The target is Immunity protein 8 from Paracoccus.

Target sequence: MRASIKSLDIEGLDDPEAWPEDIEYFAALIVMTIGPDYEDAGEFFSCTVCSPLWFAENVLKTKRLDPSHEDIQHPPKFGRHYLFATRFNEKLIVEAVRHWVTSQEGVDWQDLAVRLSRNLAWEFEDYREYVEAPQ

Starting minibinder: MEIFTLEAYDKNDEILESFKVPKEEALIVFKHLRKKYGDEKKLKPVKLFQDGKEIAKPYFYLKRLQ

Predicted complex (target, then binder):
Amino acid sequence: MRASIKSLDIEGLDDPEAWPEDIEYFAALIVMTIGPDYEDAGEFFSCTVCSPLWFAENVLKTKRLDPSHEDIQHPPKFGRHYLFATRFNEKLIVEAVRHWVTSQEGVDWQDLAVRLSRNLAWEFEDYREYVEAPQ
Amino acid sequence: MEIFTLEAYDKNDEILESFKVPKEEALIVFKHLRKKYGDEKKLKPVKLFQDGKEIAKPYFYLKRLQ
């Protein structure tokens, strides 16, 4: 089974004036609908595209109020659901996402969605069945 | 307390289910309705309302409220 991207939007970039002024210091949320290539429907996936400069400053550097504990203020962190690009280029970002998504294969949609969730935040990632009051 | 209304629709635009839930449960109920009724052949979105107004892109809106 193969996936297709049914929709892709980089939030806040519908207007060209909203594009990053510093193409080496940026972050944006990519929001997508992805589903089986034989259907029109899909499920929600997302990731943050950002530059290493932005990631270092905004994710890895802690803005602590206690400078006397500098080493404690910069703990190591896992970086899930990021796509890194040194410079902002919409076409290259979109192509990288499309290339990776289409390179994934699964035995069914659940398997494929779990594989996609290795890099993308999937709406049903860690989903637990909703249970109303006992009957 | 903030209350959201979630509505799932069939192909004929008839309501299948409706929930009025507090903000803290809205994302969980949204995912439940999406899972239950959002199969590959049912393309109708689950709708989200607050104070009688429909909220666009409800999944990503609710996810930001976490």

All structures and binding outcomes here are computed predictions, not measurements.

Problem: Step 1 changes binder arginine 34 to methionine and glutamate 40 to glutamine. On the target, Arg34 salt-bridges Glu123, hydrogen-bonds to the Gly42 backbone and lies against Phe44 and Phe124; Glu40 grazes Ala41. What's the predicted binding verdict?

Solution: Unfavorable: much weaker predicted binding, with no reliable pose. Methionine cannot replace arginine's charge or hydrogen bonding, the likelier cause. Only improvements are carried forward, so the starting design remains the baseline.

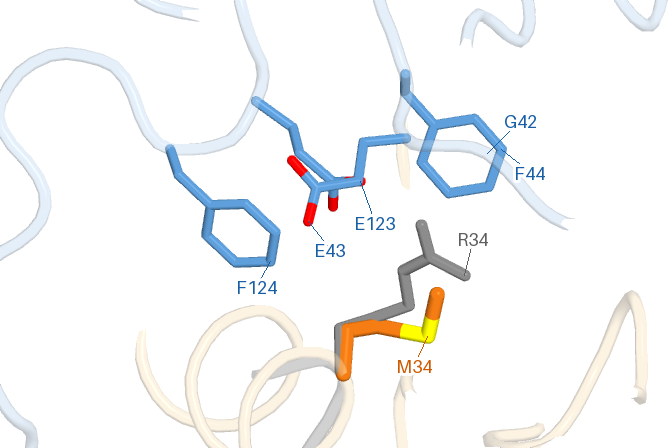
Arginine 34 to methionine, overlaid on the baseline pose near target Phe44 and Glu123, with the old side chain gray, the new orange and the target blue. The close-ups each come from a single predicted structure, whose polar contacts are dashed; some don't hold up in repeat predictions, and the text doesn't count them.

Problem: Step 2 changes binder lysine 35 to threonine and tyrosine 59 to leucine. Lys35 touches target Phe124 and Tyr127; Tyr59 touches target Phe44 and Glu123. Is this a predicted gain in affinity?

Solution: No, predicted affinity falls sharply, and the placement is uncertain. Both replacements are shorter and may not reach the target's aromatic rings.

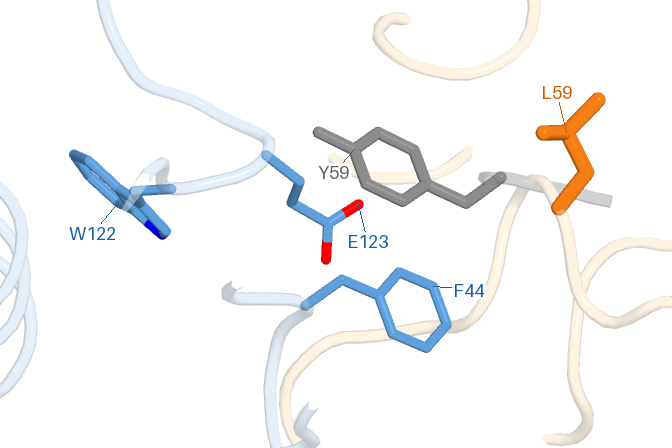
Tyrosine 59 to leucine, overlaid near target Phe44 and Glu123.

Problem: Step 3 changes binder aspartate 39 to glutamate and phenylalanine 60 to tyrosine. Loop residue Asp39 has no stable contact; Phe60 rests on target Val31 and Phe44. Is predicted binding better, worse or the same?

Solution: About the same. Glu39 stays unengaged. Tyr60 keeps target Val31, trades Phe44 for Ser46 and hydrogen-bonds to the Phe45 backbone, apparently an even exchange.

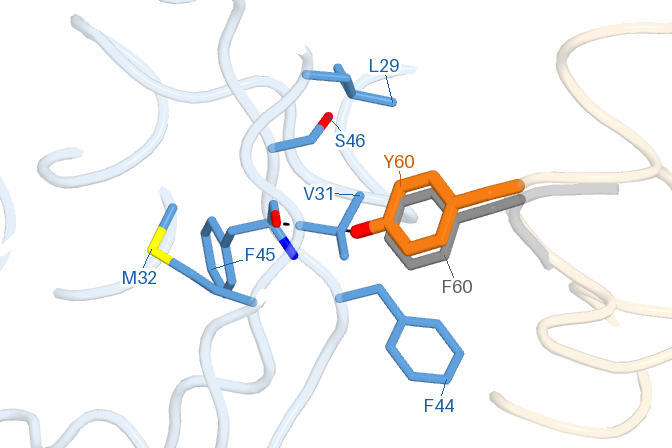
Phenylalanine 60 to tyrosine near target Val31, Phe45 and Ser46.

Problem: Step 4 changes binder glutamate 25 to serine, again with phenylalanine 60 to tyrosine. Glu25, in the first helix, only brushes target Tyr130. Would this give a better predicted binder?

Solution: No, a far worse one, which the model cannot place reliably. Tyr60 was tolerated in step 3, so suspicion falls on losing Glu25, though its light contact does not explain the drop.

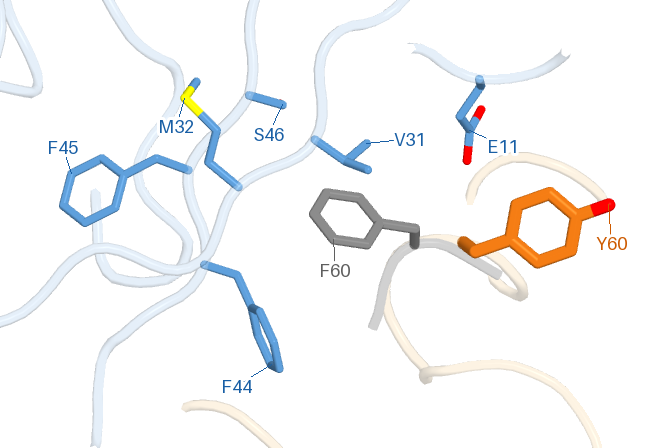
Phenylalanine 60 to tyrosine, overlaid near target Val31 and Phe44.

Problem: Step 5 changes binder isoleucine 28, which lies against target Tyr130, to phenylalanine, and the unengaged aspartate 39 to valine. What's the predicted verdict?

Solution: Indifferent: no real predicted change. Val39 meets target Glu43 and Phe124, and binder Lys42 pairs with target Glu39. However, Phe28 disengages, binder Val29 leaves target Tyr130, and binder Phe19 leaves target Glu132. Gains and losses seem to cancel.

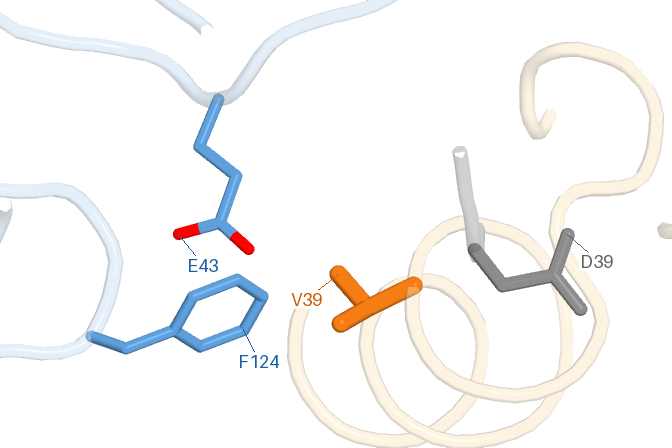
Aspartate 39 to valine near target Glu43 and Phe124.

Problem: Step 6 changes binder valine 29, which touches target Tyr130, to tryptophan, and arginine 34, the partner of target Glu123, to lysine. Is affinity predicted to rise?

Solution: No, it is predicted to plunge, with no dependable pose. Tryptophan may crowd Tyr130, while lysine keeps the charge but lacks arginine's flat, multiply hydrogen-bonding tip.

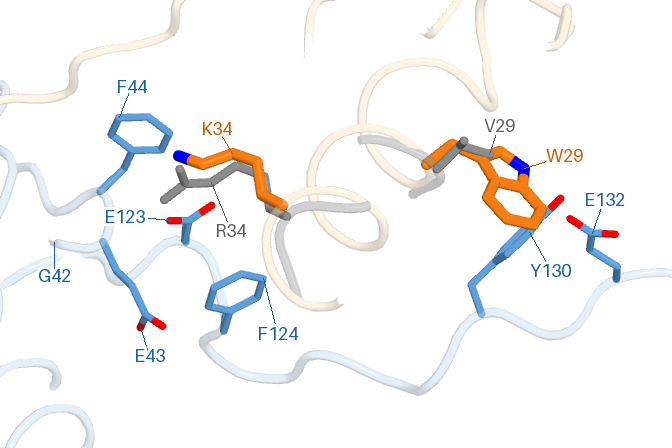
Arginine 34 to lysine and valine 29 to tryptophan, overlaid near target Glu123 and Tyr130.

Problem: Step 7 changes binder lysine 31 to glutamate and tyrosine 59 to arginine. Lys31 hydrogen-bonds to the target's Glu123 backbone and touches Tyr127; Tyr59 contacts target Phe44 and Glu123. Is predicted binding better, worse or the same?

Solution: Far worse, and the pose is unresolved. Glu31 brings negative charge toward an acidic target residue, and Arg59 gives up an aromatic ring. Either could be responsible.

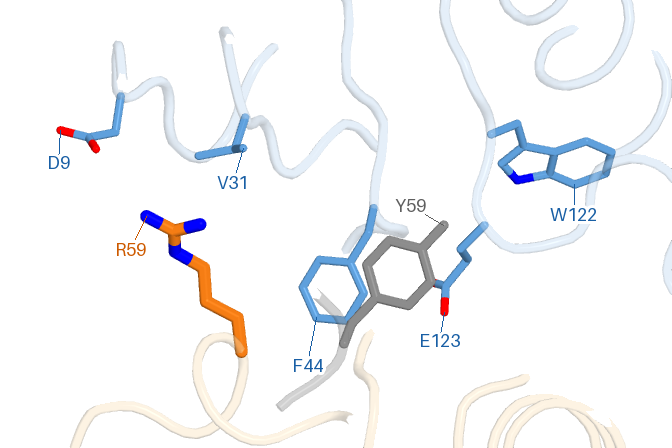
Tyrosine 59 to arginine, overlaid near target Phe44 and Glu123.

Problem: Step 8 changes binder glutamate 40, which grazes target Ala41, to lysine, and lysine 57, salt-bridged to target Asp9, to methionine. Would this make a better predicted binder?

Solution: No, an equivalent one. Lys40 makes no lasting contact, Met57 settles on target Val31, and binder Ile28 picks up target Tyr127. Nonpolar contact may compensate for the lost salt bridge.

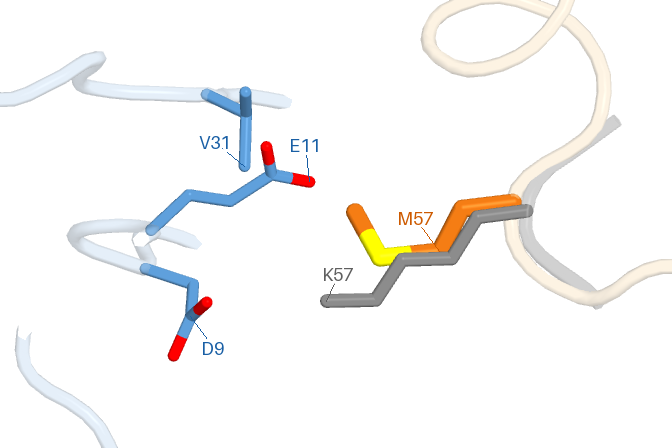
Lysine 57 to methionine near target Asp9 and Val31.

Problem: Step 9 changes binder lysine 35 to tyrosine and phenylalanine 60 to alanine. Lys35 lies along target Phe124 and Tyr127, and Phe60 covers target Val31 and Phe44. What's the predicted verdict?

Solution: Unfavorable: much weaker predicted binding, without a trustworthy pose. A rigid ring may fit poorly where flexible lysine lay, and alanine may leave Val31 uncovered.

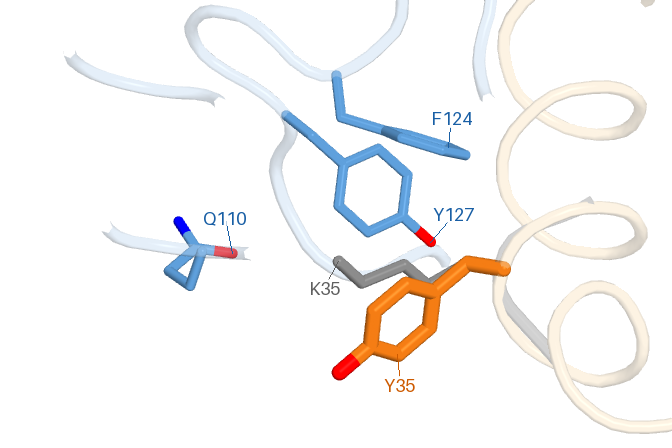
Lysine 35 to tyrosine, overlaid near target Phe124 and Tyr127.

Problem: Step 10 changes binder arginine 34, bonded to target Gly42 and Glu123, to valine, and phenylalanine 60, on target Val31 and Phe44, to leucine. Does predicted affinity improve?

Solution: No, it drops steeply, and no convincing complex forms. Methionine, lysine and now valine at position 34 all accompany large losses, suggesting a need for arginine, although none is tested alone.

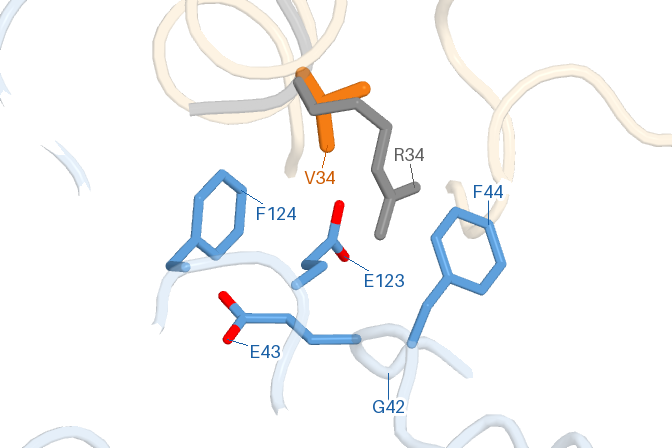
Arginine 34 to valine, overlaid near target Phe44, Glu123 and Phe124.

Problem: Step 11 changes binder histidine 32, which rests on target Tyr130, to leucine, and tyrosine 59, beside target Phe44 and Glu123, to methionine. Is predicted binding better, worse or the same?

Solution: Far worse, with no settled placement. Each change removes a polar ring from beside a target aromatic, and plain hydrophobic bulk may be a poor substitute.

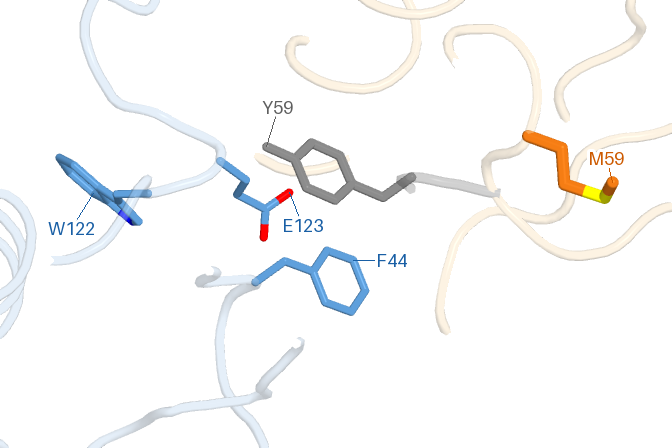
Tyrosine 59 to methionine, overlaid near target Phe44 and Glu123.

Problem: Step 12 changes binder valine 29, against target Tyr130, to alanine, and phenylalanine 60, against target Val31 and Phe44, to threonine. Would this give a better predicted binder?

Solution: Yes, and it becomes the baseline. Ala29 keeps target Tyr130, and Thr60 keeps target Val31. Binder Phe19 and Val21 now reach Tyr130, and binder Glu25 hydrogen-bonds to it, although binder Lys31 loses target Tyr127 and binder Arg34 its bond to target Gly42. The smaller side chains may let Tyr130 nestle closer, but neither earns the credit alone.

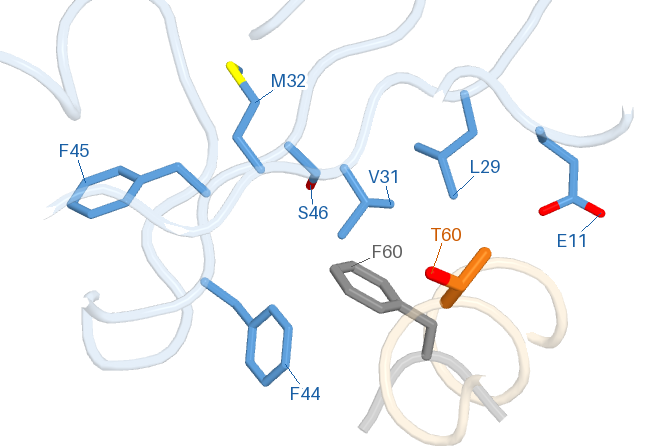
Phenylalanine 60 to threonine near target Val31 and Phe44.

Problem: Step 13 changes binder phenylalanine 19 to methionine and glutamate 25 to glutamine. Phe19 touches target Tyr130 and Glu132; Glu25 hydrogen-bonds to that tyrosine. What's the predicted verdict?

Solution: Unfavorable: far weaker predicted binding and an uncertain pose. With step 4, this suggests that Tyr130 prefers a charged hydrogen-bond acceptor at position 25, though losing the Phe19 ring may also matter.

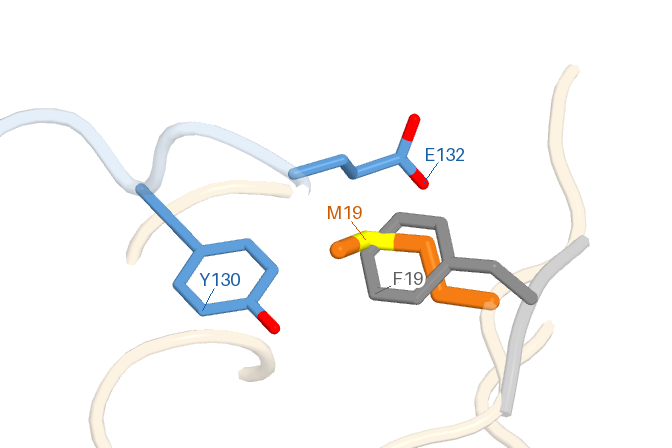
Phenylalanine 19 to methionine, overlaid near target Tyr130 and Glu132.

Problem: Step 14 changes binder phenylalanine 30, on target Phe44, to leucine, and lysine 63, on target Leu29, to glutamate. Is this a predicted affinity gain?

Solution: No, predicted affinity falls. Leu30 disengages, while Glu63 hydrogen-bonds to target Ser46. Binder Ile28 and Lys31 gain target Tyr127, but packing around target Tyr130 and Glu132 thins. Lost aromatic contact and extra negative charge on an acidic surface are both plausible causes.

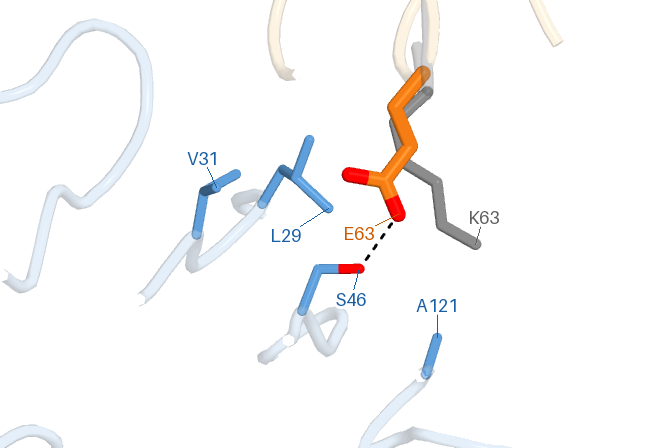
Lysine 63 to glutamate near target Leu29 and Ser46.

Problem: Step 15 changes binder glutamine 50, a strand residue without stable target contact, to valine, and lysine 63, on target Leu29, to leucine. Is predicted binding better, worse or the same?

Solution: Better, so both changes join the baseline. Val50 stays off the target, and Leu63 only skims target Val31 and Ser46. Binder Arg34 regains its bond to target Gly42, binder Lys57 salt-bridges target Glu11, and binder Arg64 hydrogen-bonds to the target's Gly12 backbone, while binder Phe19 and Val21 lose packing. The benefit may be indirect, since valine suits strands and leucine suits helices.

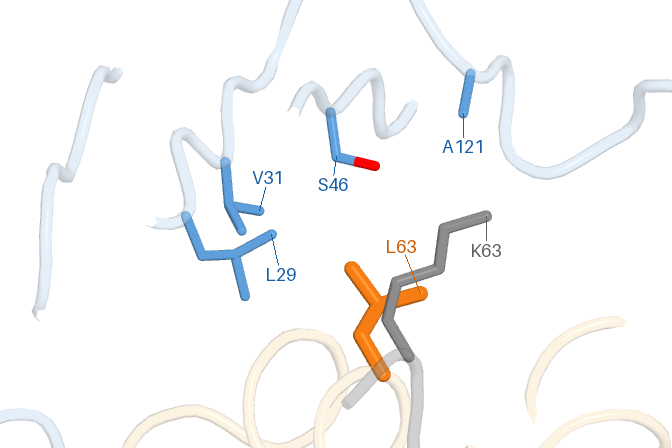
Lysine 63 to leucine near target Leu29, Val31 and Ser46.

Problem: Step 16 changes binder leucine 6, a strand residue off the interface, to isoleucine, and valine 21, a loop residue brushing target Tyr130, to proline. Would this make a better predicted binder?

Solution: Yes, and this is the new baseline. Ile6 remains off the interface, and Pro21 lightly touches target Tyr130 and Glu132. Binder Phe19 recovers both of these, and the binder's Lys20 backbone hydrogen-bonds to Glu132. Proline may stiffen the loop favorably, though isoleucine could also help by steadying its strand.

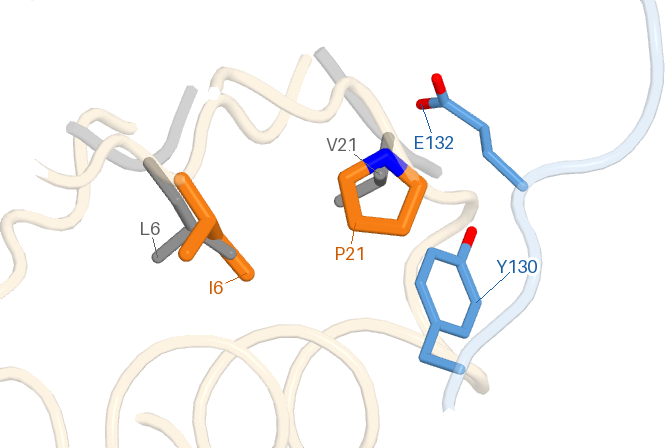
Valine 21 to proline and leucine 6 to isoleucine, with target Tyr130 and Glu132.

Problem: Step 17 changes binder tyrosine 59 to leucine and threonine 60 to histidine. Both touch target Val31, and Tyr59 also reaches target Phe44 and Glu123. What's the predicted verdict?

Solution: Unfavorable: much weaker predicted binding. Leu59 keeps only target Phe44, while His60 touches target Asp9 and Val31. Binder Arg34 loses its bond to target Gly42 and its packing on Glu123. Every replacement of Tyr59 accompanies a large loss, so its ring may brace this region.

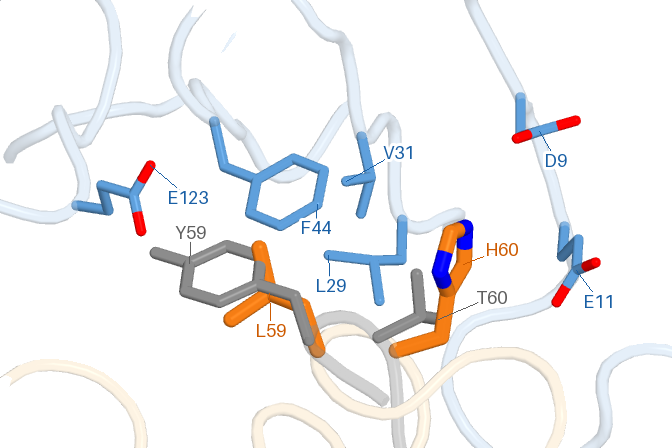
Threonine 60 to histidine and tyrosine 59 to leucine near target Val31, Phe44 and Glu123.

Problem: Step 18 changes binder glutamate 24, which has no stable contact, to serine, and histidine 32 to tyrosine. His32 hydrogen-bonds to target Tyr127 and the Tyr130 backbone, and rests against Glu129 and Tyr130. Does predicted affinity improve?

Solution: No, it is essentially unchanged. Ser24 stays unengaged. Tyr32 loses the hydrogen bonds but lies against target Tyr127, Glu129 and Tyr130, so its larger ring may compensate.

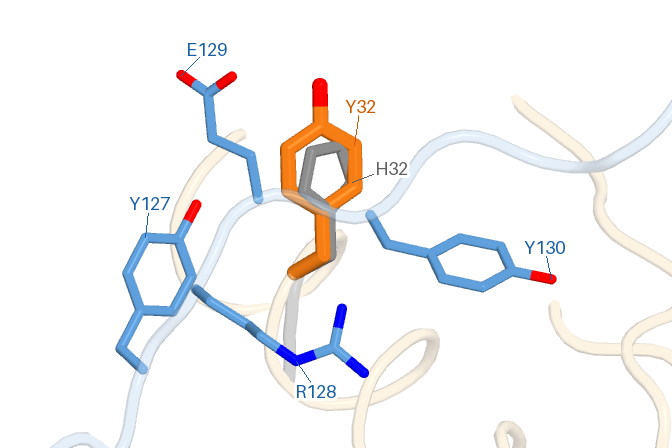
Histidine 32 to tyrosine near target Tyr127, Glu129 and Tyr130.

The best design is the step 16 baseline, with a confidently modelled interface and far better predicted binding than the start. It carries Ile6, Pro21, Ala29, Val50, Thr60 and Leu63.

Final sequence: MEIFTIEAYDKNDEILESFKPPKEEALIAFKHLRKKYGDEKKLKPVKLFVDGKEIAKPYTYLLRLQ

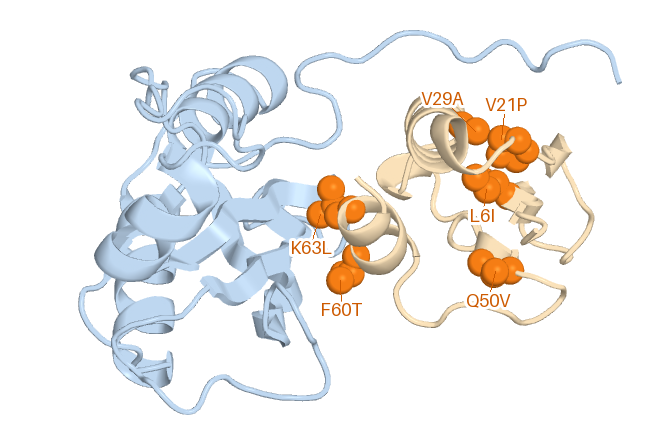
The final complex, with the target pale blue, the binder pale orange and the changed side chains as orange spheres.

The predictions favor a binder that covers the target's exposed aromatics and meets its acidic residues with positive charge. Around target Phe44, Glu123 and Phe124, they favor arginine at binder position 34, aromatic rings at 30 and 59, and lysines at 31 and 35. Around target Tyr130, they favor phenylalanine at binder position 19, proline at 21, glutamate at 25, a small residue at 29, and histidine or tyrosine at 32. On the target's strands, binder Thr60 suffices against Val31, while binder Lys57 and Arg64 pair with Asp9 and Glu11, although methionine is tolerated at 57.

The predictions disfavor replacing binder Arg34, Tyr59, Glu25 or Lys35, even conservatively, adding bulk at 29, and placing acids at 31 or 63. Because every change is tested in a pair, these preferences remain inferences.